The target is arsenate reductase from Paraburkholderia: MITIYHNPRCSKSRAACELITTTYNSTNEATEIVEYLKHPLTVEQLKQLNAQLGCTVHEMIRDTEAEYKELQLSDLALTDTQLYEALANHPILLQRPIVVRNGRAVIGRPPENVAALFA

The starting nanobody, numbered sequentially along its chain: QVQLVESGGGLVQPGGSLRLSCAASGFDEFFFLMGWYRQAPGKQRELVARFYDEDFKQYADSVKGRFTISGDNAKNTVYLQMNSLKPEDTAVYYCNAVDFIGGGVLTPEDYWGQGTQVTVSS

Predicted structure:
Amino acid sequence: MITIYHNPRCSKSRAACELITTTYNSTNEATEIVEYLKHPLTVEQLKQLNAQLGCTVHEMIRDTEAEYKELQLSDLALTDTQLYEALANHPILLQRPIVVRNGRAVIGRPPENVAALFA
Amino acid sequence: QVQLVESGGGLVQPGGSLRLSCAASGFDEFFFLMGWYRQAPGKQRELVARFYDEDFKQYADSVKGRFTISGDNAKNTVYLQMNSLKPEDTAVYYCNAVDFIGGGVLTPEDYWGQGTQVTVSS
Repeated sequence: MITIYHNPRCSKSRAACELITTTYNSTNEATEIVEYLKHPLTVEQLKQLNAQLGCTVHEMIRDTEAEYKELQLSDLALTDTQLYEALANHPILLQRPIVVRNGRAVIGRPPENVAALFA
Repeated sequence: QVQLVESGGGLVQPGGSLRLSCAASGFDEFFFLMGWYRQAPGKQRELVARFYDEDFKQYADSVKGRFTISGDNAKNTVYLQMNSLKPEDTAVYYCNAVDFIGGGVLTPEDYWGQGTQVTVSS
């Protein structure tokens, strides 16, 4: 199962979708699209996704969004739980695209990073 | 109804230039991936250039350095500047748009223009 956390308005997210269909998913493995802005992830789902990514919680957060500054998410005193709560309550903050395959995840920025899941 | 309208094709001498345009209309949302394919007689349709955004583009090896793709996402338009044209570039050039809308699975939905002829001949 290949799962894509997707924002249709994001060109990198659309590029990852095209690269998977045209280049990486040669065996036609089953796919799932999650539009996380319509179906926000819970804190528990975000923790699981972070474990699959193997990155800091800060690396999952878009620092270019207005909400990042408004919620003062650069404050080093914030706990991971507080960061996950911010992501759950403000799903626009989630970095995208995120692709999951076989319990591993990557952030598709640049979109070619997705190739690592098919190596 | 979805429409892709190509323009800018024609007859040109080797070493010449052409600029192709493709405008998309009939979409509810304007966040599609756009690009150019070409098909020479007796050959399969091949990718020429793909526009994702200003910092992510793809080109066929045969056109790198000669062709430049650009886009105007606000107008759902892509352009192909074709310089240093060769007889081998003679083909029907097709605009393509793709969307990944559909029922929770990754399924591409492709849209194609009718094509514009580019002929490079002395």

Every structure and binding effect described here comes from computer prediction, not measurement.

## Four changes across the loops

What happens when the nanobody takes p.Glu29Phe, p.Phe32Leu, p.Asp53Asn and p.Val98His together? Asp53, in CDR2, hydrogen-bonds to target Ser11 and forms a salt bridge with target Lys12. Glu29, Phe32 and Val98 only graze the target's Arg9, Arg14 and Glu18, respectively.

Predicted binding is sharply reduced, and the model cannot place the nanobody reliably. Losing the Asp53 charge may contribute, but the four effects cannot be separated.

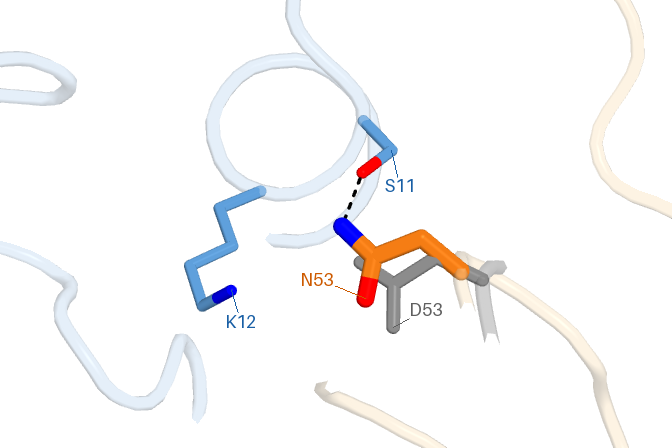
The p.Asp53Asn change, with the old side chain in gray, the new one in orange, and target Ser11 and Lys12 in blue. Throughout, dashed lines are the polar contacts of just the one model drawn; the text follows the consensus of the predictions, so the two can differ.

## Tyrosine at 53

How does the starting design respond to p.Asp53Tyr, which puts an aromatic ring in place of the acid contacting target Ser11 and Lys12?

It is far less likely to bind, by the model, and no dependable binding position emerges. The starting interface, at least, seems to rely on the aspartate's polar contacts or small size.

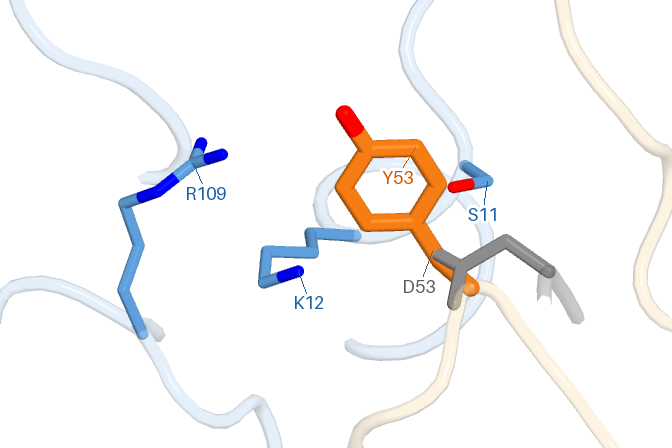
The p.Asp53Tyr change beside target Ser11, Lys12 and Arg109.

## Tyrosine at 32

Phe32, in CDR1, just brushes target Arg14. What does adding a hydroxyl through p.Phe32Tyr do?

The modelled interaction gets weaker, and the nanobody's placement becomes uncertain. So faint a contact does not explain the loss.

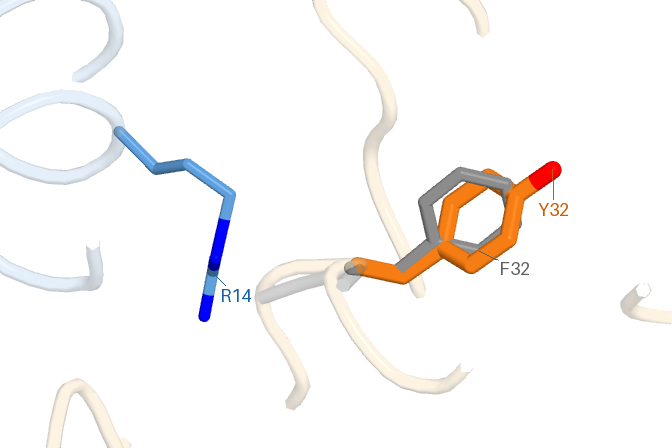
The p.Phe32Tyr change beside target Arg14.

## Positions 32, 50, 104 and 106

What about combining p.Phe32Trp, p.Arg50Gln, p.Gly104Ser and p.Leu106Ile? Phe32 lies by target Arg14, Arg50 forms a salt bridge with target Glu18, and Gly104 pairs backbones with target Ile33. Leu106 nestles among the target's Ile4, Cys17, Ile20, Thr21, Thr31 and Ile33.

The result is a large predicted loss, with no trustworthy model of the complex. Glutamine cannot keep the salt bridge and isoleucine branches differently from leucine, but no single change can be blamed.

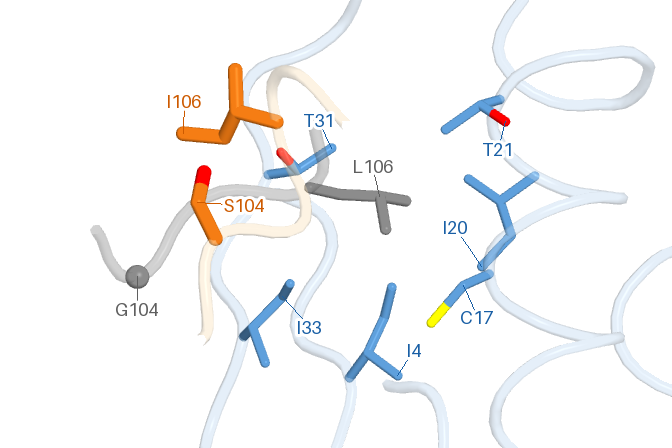
The p.Leu106Ile and p.Gly104Ser changes laid onto the earlier design's pose, with target Ile4, Cys17, Ile20, Thr21, Thr31 and Ile33.

## Lysine at 50

Does it matter which positive side chain faces target Glu18? The change p.Arg50Lys swaps the CDR2 partner in that salt bridge.

Predicted binding is essentially unchanged, and Arg50 stays. Lys50 keeps the bridge, although binder Tyr52 loses its hydrogen bond to the same glutamate. Either positive side chain appears adequate.

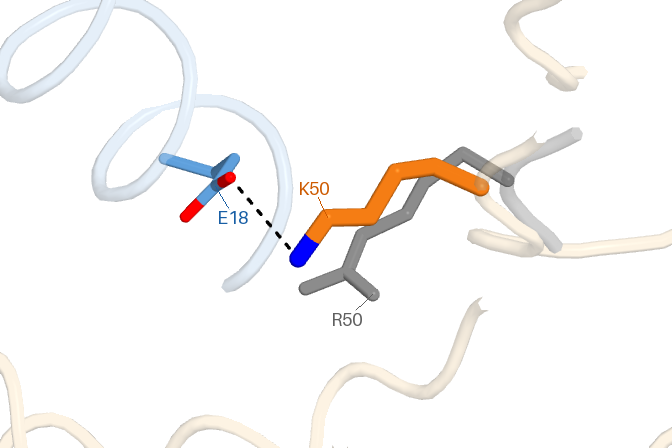
The p.Arg50Lys change beside target Glu18.

## Alanine at 55

Asp55, in CDR2, makes only glancing contact with target Lys12. What follows from trimming it with p.Asp55Ala?

The change is predicted to weaken binding greatly, leaving the bound arrangement unclear. Direct contacts do not account for this, though the acid may attract the lysine or help shape its own loop.

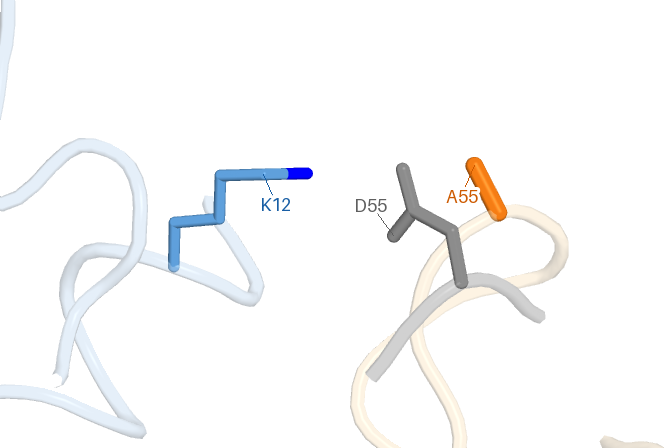
The p.Asp55Ala change beside target Lys12.

## Tryptophan at 98

Val98, in CDR3, scarcely reaches target Glu18. How does the much larger side chain of p.Val98Trp fare?

Predicted binding is reduced, and the model finds no convincing fit. There may be too little room for tryptophan's double ring.

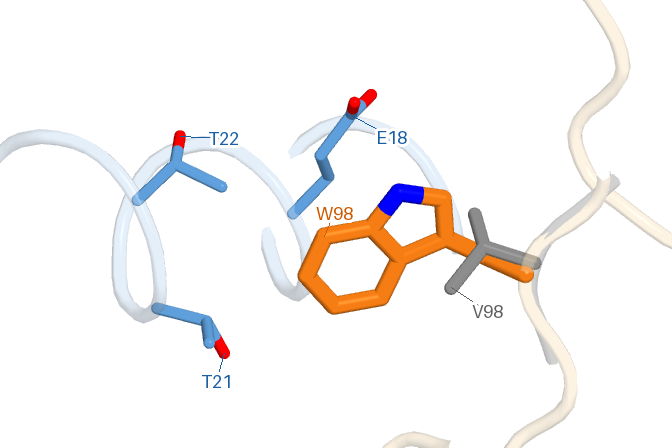
The p.Val98Trp change beside target Glu18, Thr21 and Thr22.

## Positions 50, 56, 104 and 105

What if p.Arg50Lys comes with p.Phe56Tyr, p.Gly104Ser and p.Val105Ala? Arg50 pairs with target Glu18, and Phe56 rests against target Ala15, Leu19, Pro111 and Glu112. Gly104 bonds to the backbone of target Ile33, while Val105 skims target Thr31 and Ile33.

The modelled interaction holds about steady, so the start remains the best design so far. Lys50 keeps the salt bridge, Tyr56 leaves target Leu19 but hydrogen-bonds to Glu112, and Ala105 meets target Cys17 and Ile33. Ser104 loses the backbone bond, and binder Phe100 and Leu106 shed some packing. Gains and losses may simply cancel.

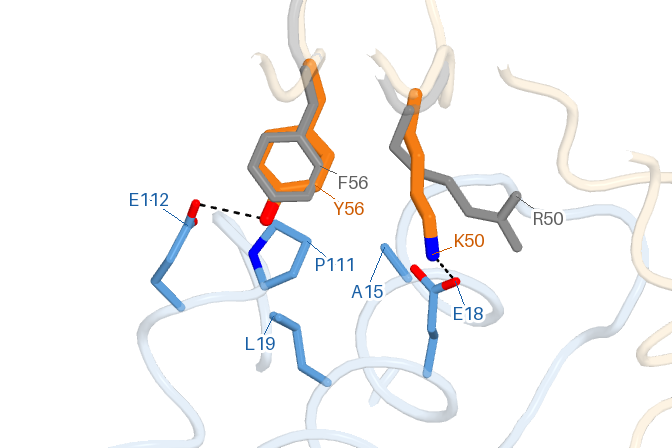
The p.Phe56Tyr and p.Arg50Lys changes with target Ala15, Glu18, Leu19, Pro111 and Glu112.

## Valine at 33

Leu33, in CDR1, leans on Arg14 and Glu18 of a target helix. What does shortening it with p.Leu33Val do?

It brings a large predicted gain, making this the best design so far. Val33 touches the same residues, while binder Phe31 loses a backbone hydrogen bond to target Arg14. Those contacts do not explain the gain, but a more compact side chain may let the loop settle comfortably against the helix.

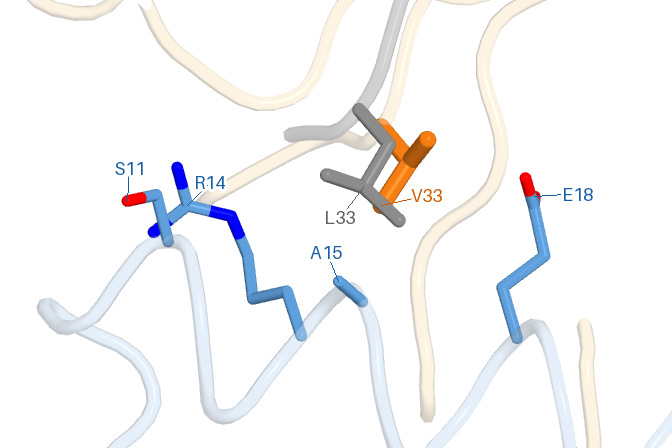
The p.Leu33Val change with target Ser11, Arg14, Ala15 and Glu18.

## Leucine at 52

With Val33 carried forward, what is the effect of p.Tyr52Leu? This CDR2 tyrosine lies against target Ala15 and Glu18 and hydrogen-bonds to the latter.

The modelled interaction gets much weaker. Leu52 keeps that packing and reaches target Leu19, but cannot make the hydrogen bond. Nearby, binder Asp55 gains a salt bridge to target Lys12, and binder Phe56 loses target Ala15. The new contacts apparently cannot replace the tyrosine's ring and hydroxyl.

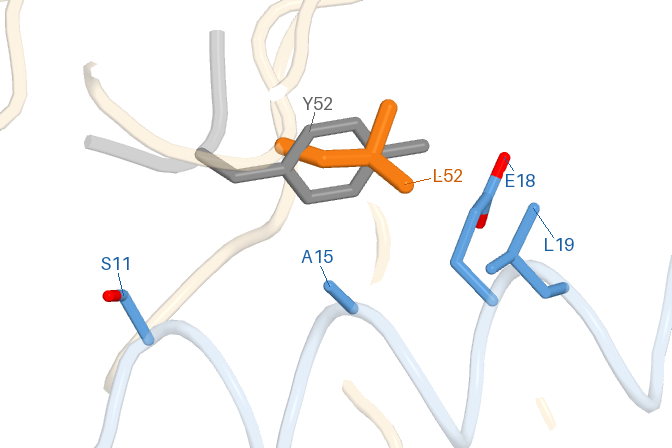
The p.Tyr52Leu change with target Ser11, Ala15, Glu18 and Leu19.

## Threonine at 31

Phe31, in CDR1, covers Pro8 and Arg9 in a target loop. How does the small, polar replacement p.Phe31Thr compare?

Predicted binding is improved, and Thr31 joins Val33 in the best design so far. It retains only the target Pro8 contact, while binder Phe30 now rests on target Arg14. Removing bulk may let that neighbouring ring move in.

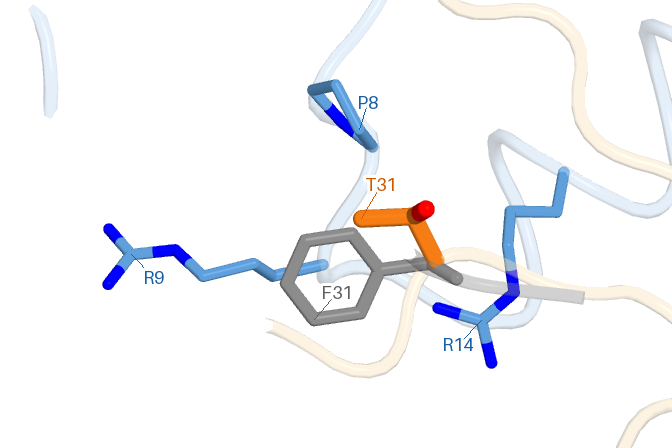
The p.Phe31Thr change with target Pro8, Arg9 and Arg14.

## Positions 31, 100, 102 and 106

What comes of p.Thr31Tyr, p.Phe100His, p.Gly102Ser and p.Leu106Ile together? Thr31 touches target Pro8, Phe100 spans target Cys17, Glu18 and Thr21, and Gly102 has no lasting partner. Leu106 sits among target Ile4, Cys17, Ile20, Thr21 and Thr31.

This design is much less likely to bind, by the model. Tyr31 hydrogen-bonds to target Arg9 and Arg14, and His100 to target Glu18. However, His100 loses the other helix contacts, Ile106 touches only target Thr31, and binder Phe30 and Phe32 lose interactions with target Arg14. Lost packing plausibly outweighs the new bonds, though no change is isolated.

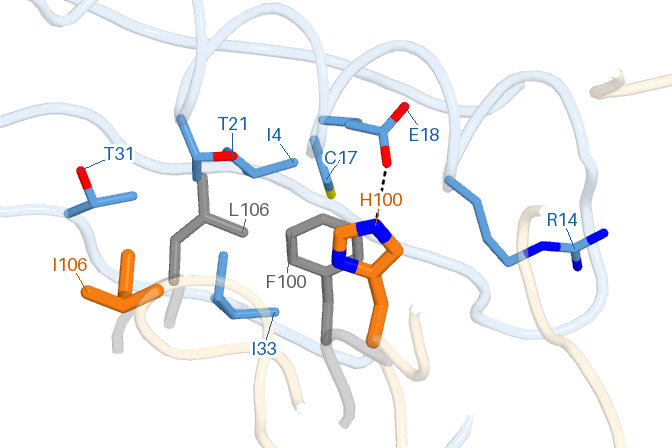
The p.Leu106Ile and p.Phe100His changes with target Ile4, Arg14, Cys17, Glu18, Thr21, Thr31 and Ile33.

## Serine at 101

Ile101, in CDR3, contacts target Pro8. What happens when p.Ile101Ser makes it small and polar?

Predicted binding stays about level, and the change is not kept. Ser101 still meets the proline, suggesting that bulk is unnecessary here. Binder Leu106 trades target Ile4 for Ile33, and binder Phe100 leaves target Thr21.

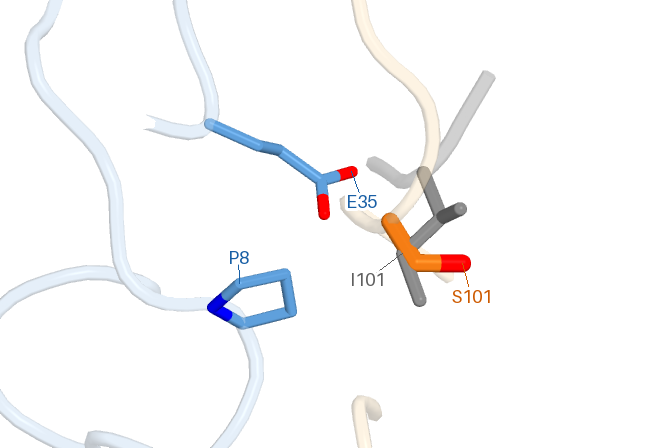
The p.Ile101Ser change with target Pro8 and Glu35.

## Glutamate at 32

In the best design so far, the backbone of Phe32 hydrogen-bonds to target Arg14. What does p.Phe32Glu do by placing an acid near that positive residue?

It is predicted to weaken binding severely, and the complex can no longer be modelled with confidence. Since every replacement tried here accompanies a loss, the phenyl ring may support the shape of CDR1.

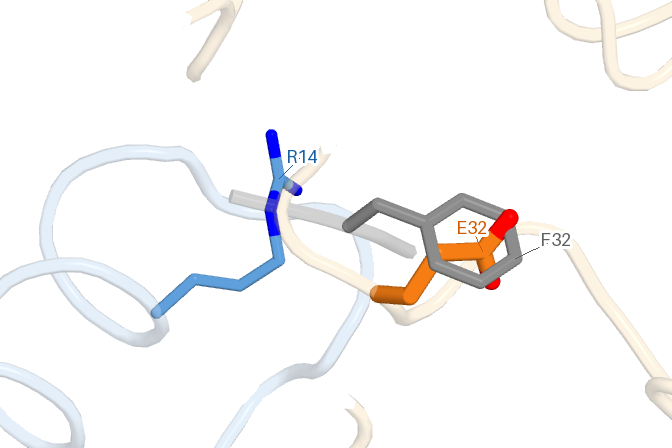
The p.Phe32Glu change beside target Arg14.

## Positions 53, 100, 101 and 103

How do p.Asp53Tyr, p.Phe100Tyr, p.Ile101Ser and p.Gly103Met behave as a set? Asp53 engages target Ser11 and Lys12, Phe100 covers target Cys17, Glu18 and Thr21, and Ile101 meets target Pro8. Gly103 has no consistent contact.

The modelled interaction gets stronger, and all four enter the best design so far. Tyr53 lies against target Ser11, Lys12 and Pro111. Tyr100 gives up target Thr21 but adds a hydrogen bond to Glu18 and a backbone one to His6. Ser101 stays on target Pro8, and Met103 reaches target Val34 and His39.

Binder Gly102 and Leu106 also form new backbone hydrogen bonds with target Glu35 and Thr31, although binder Phe56 and Leu106 lose some earlier packing. A broader hold on the target's strands may explain the gain, but no change earns individual credit. Alone on the starting design, p.Asp53Tyr gives a large predicted loss, so its surroundings probably either accommodate it or offset its cost.

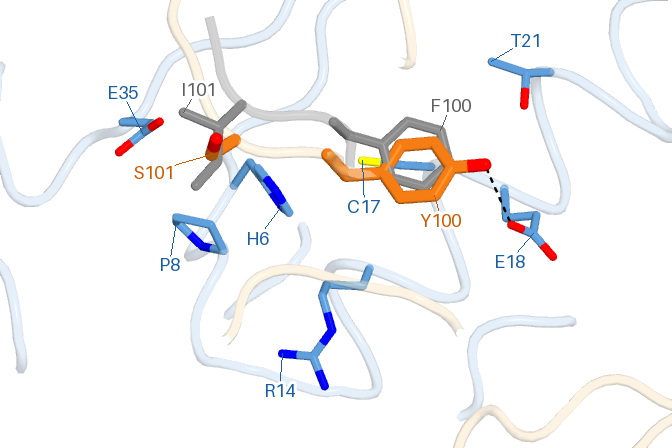
The p.Phe100Tyr and p.Ile101Ser changes with target His6, Pro8, Arg14, Cys17, Glu18, Thr21 and Glu35.

## Valine at 53

Binder Tyr53 now contacts target Ser11, Lys12 and Pro111. What does shrinking it with p.Tyr53Val do?

The result is a predicted loss, so tyrosine stays. Val53 touches only target Ser11, while binder Phe56 regains target Pro111 and binder Tyr100 adds target Arg14. Valine seems to offer neither tyrosine's reach nor aspartate's charge for engaging target Lys12.

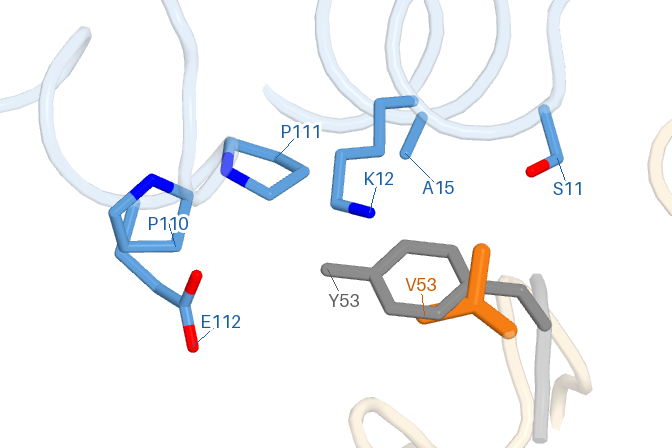
The p.Tyr53Val change with target Ser11, Lys12, Ala15, Pro110, Pro111 and Glu112.

## What this target wants

The best design overall carries p.Phe31Thr, p.Leu33Val, p.Asp53Tyr, p.Phe100Tyr, p.Ile101Ser and p.Gly103Met. By the model, it is far more likely to bind than the start, and its interface is confidently predicted.

Its sequence is: QVQLVESGGGLVQPGGSLRLSCAASGFDEFTFVMGWYRQAPGKQRELVARFYYEDFKQYADSVKGRFTISGDNAKNTVYLQMNSLKPEDTAVYYCNAVDYSGMGVLTPEDYWGQGTQVTVSS

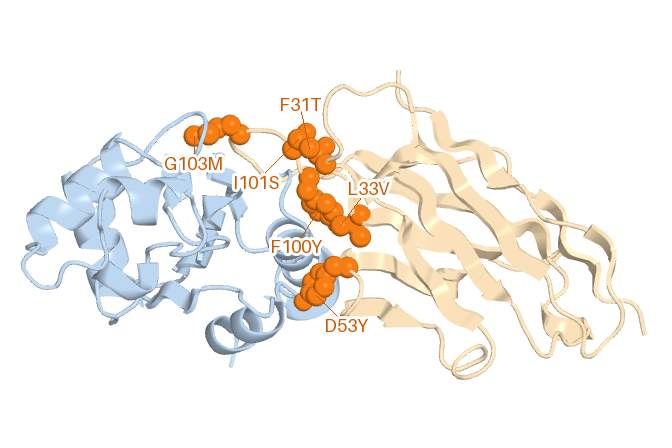
The whole final complex, with the target in pale blue, the binder in pale orange and side chains that differ from the start as orange spheres.

The predictions favor a binder that surrounds target Glu18 with a positive side chain at 50 and hydrogen-bonding tyrosines at 52 and 100, the last supported only as part of a group. In CDR1, facing target Pro8 and Arg14, they favor compact Thr31 and Val33 around a preserved Phe32.

Along the target's strands, the favored design uses backbone hydrogen bonds from Gly102, Gly104 and Leu106, with hydrophobic packing from Met103 and Leu106. In CDR2, an aromatic ring at 56 covers target Ala15, and tyrosine is preferred over valine at 53 in the final setting.

The predictions argue against leucine at 52, tryptophan at 98, and replacing Asp53 with tyrosine alone in the starting design. Isoleucine at 106 is suspect, though tested only in combinations. Light contact is also no licence to change a residue: Phe32 and Asp55 hardly meet the target at the start, yet every replacement tried comes with reduced predicted binding.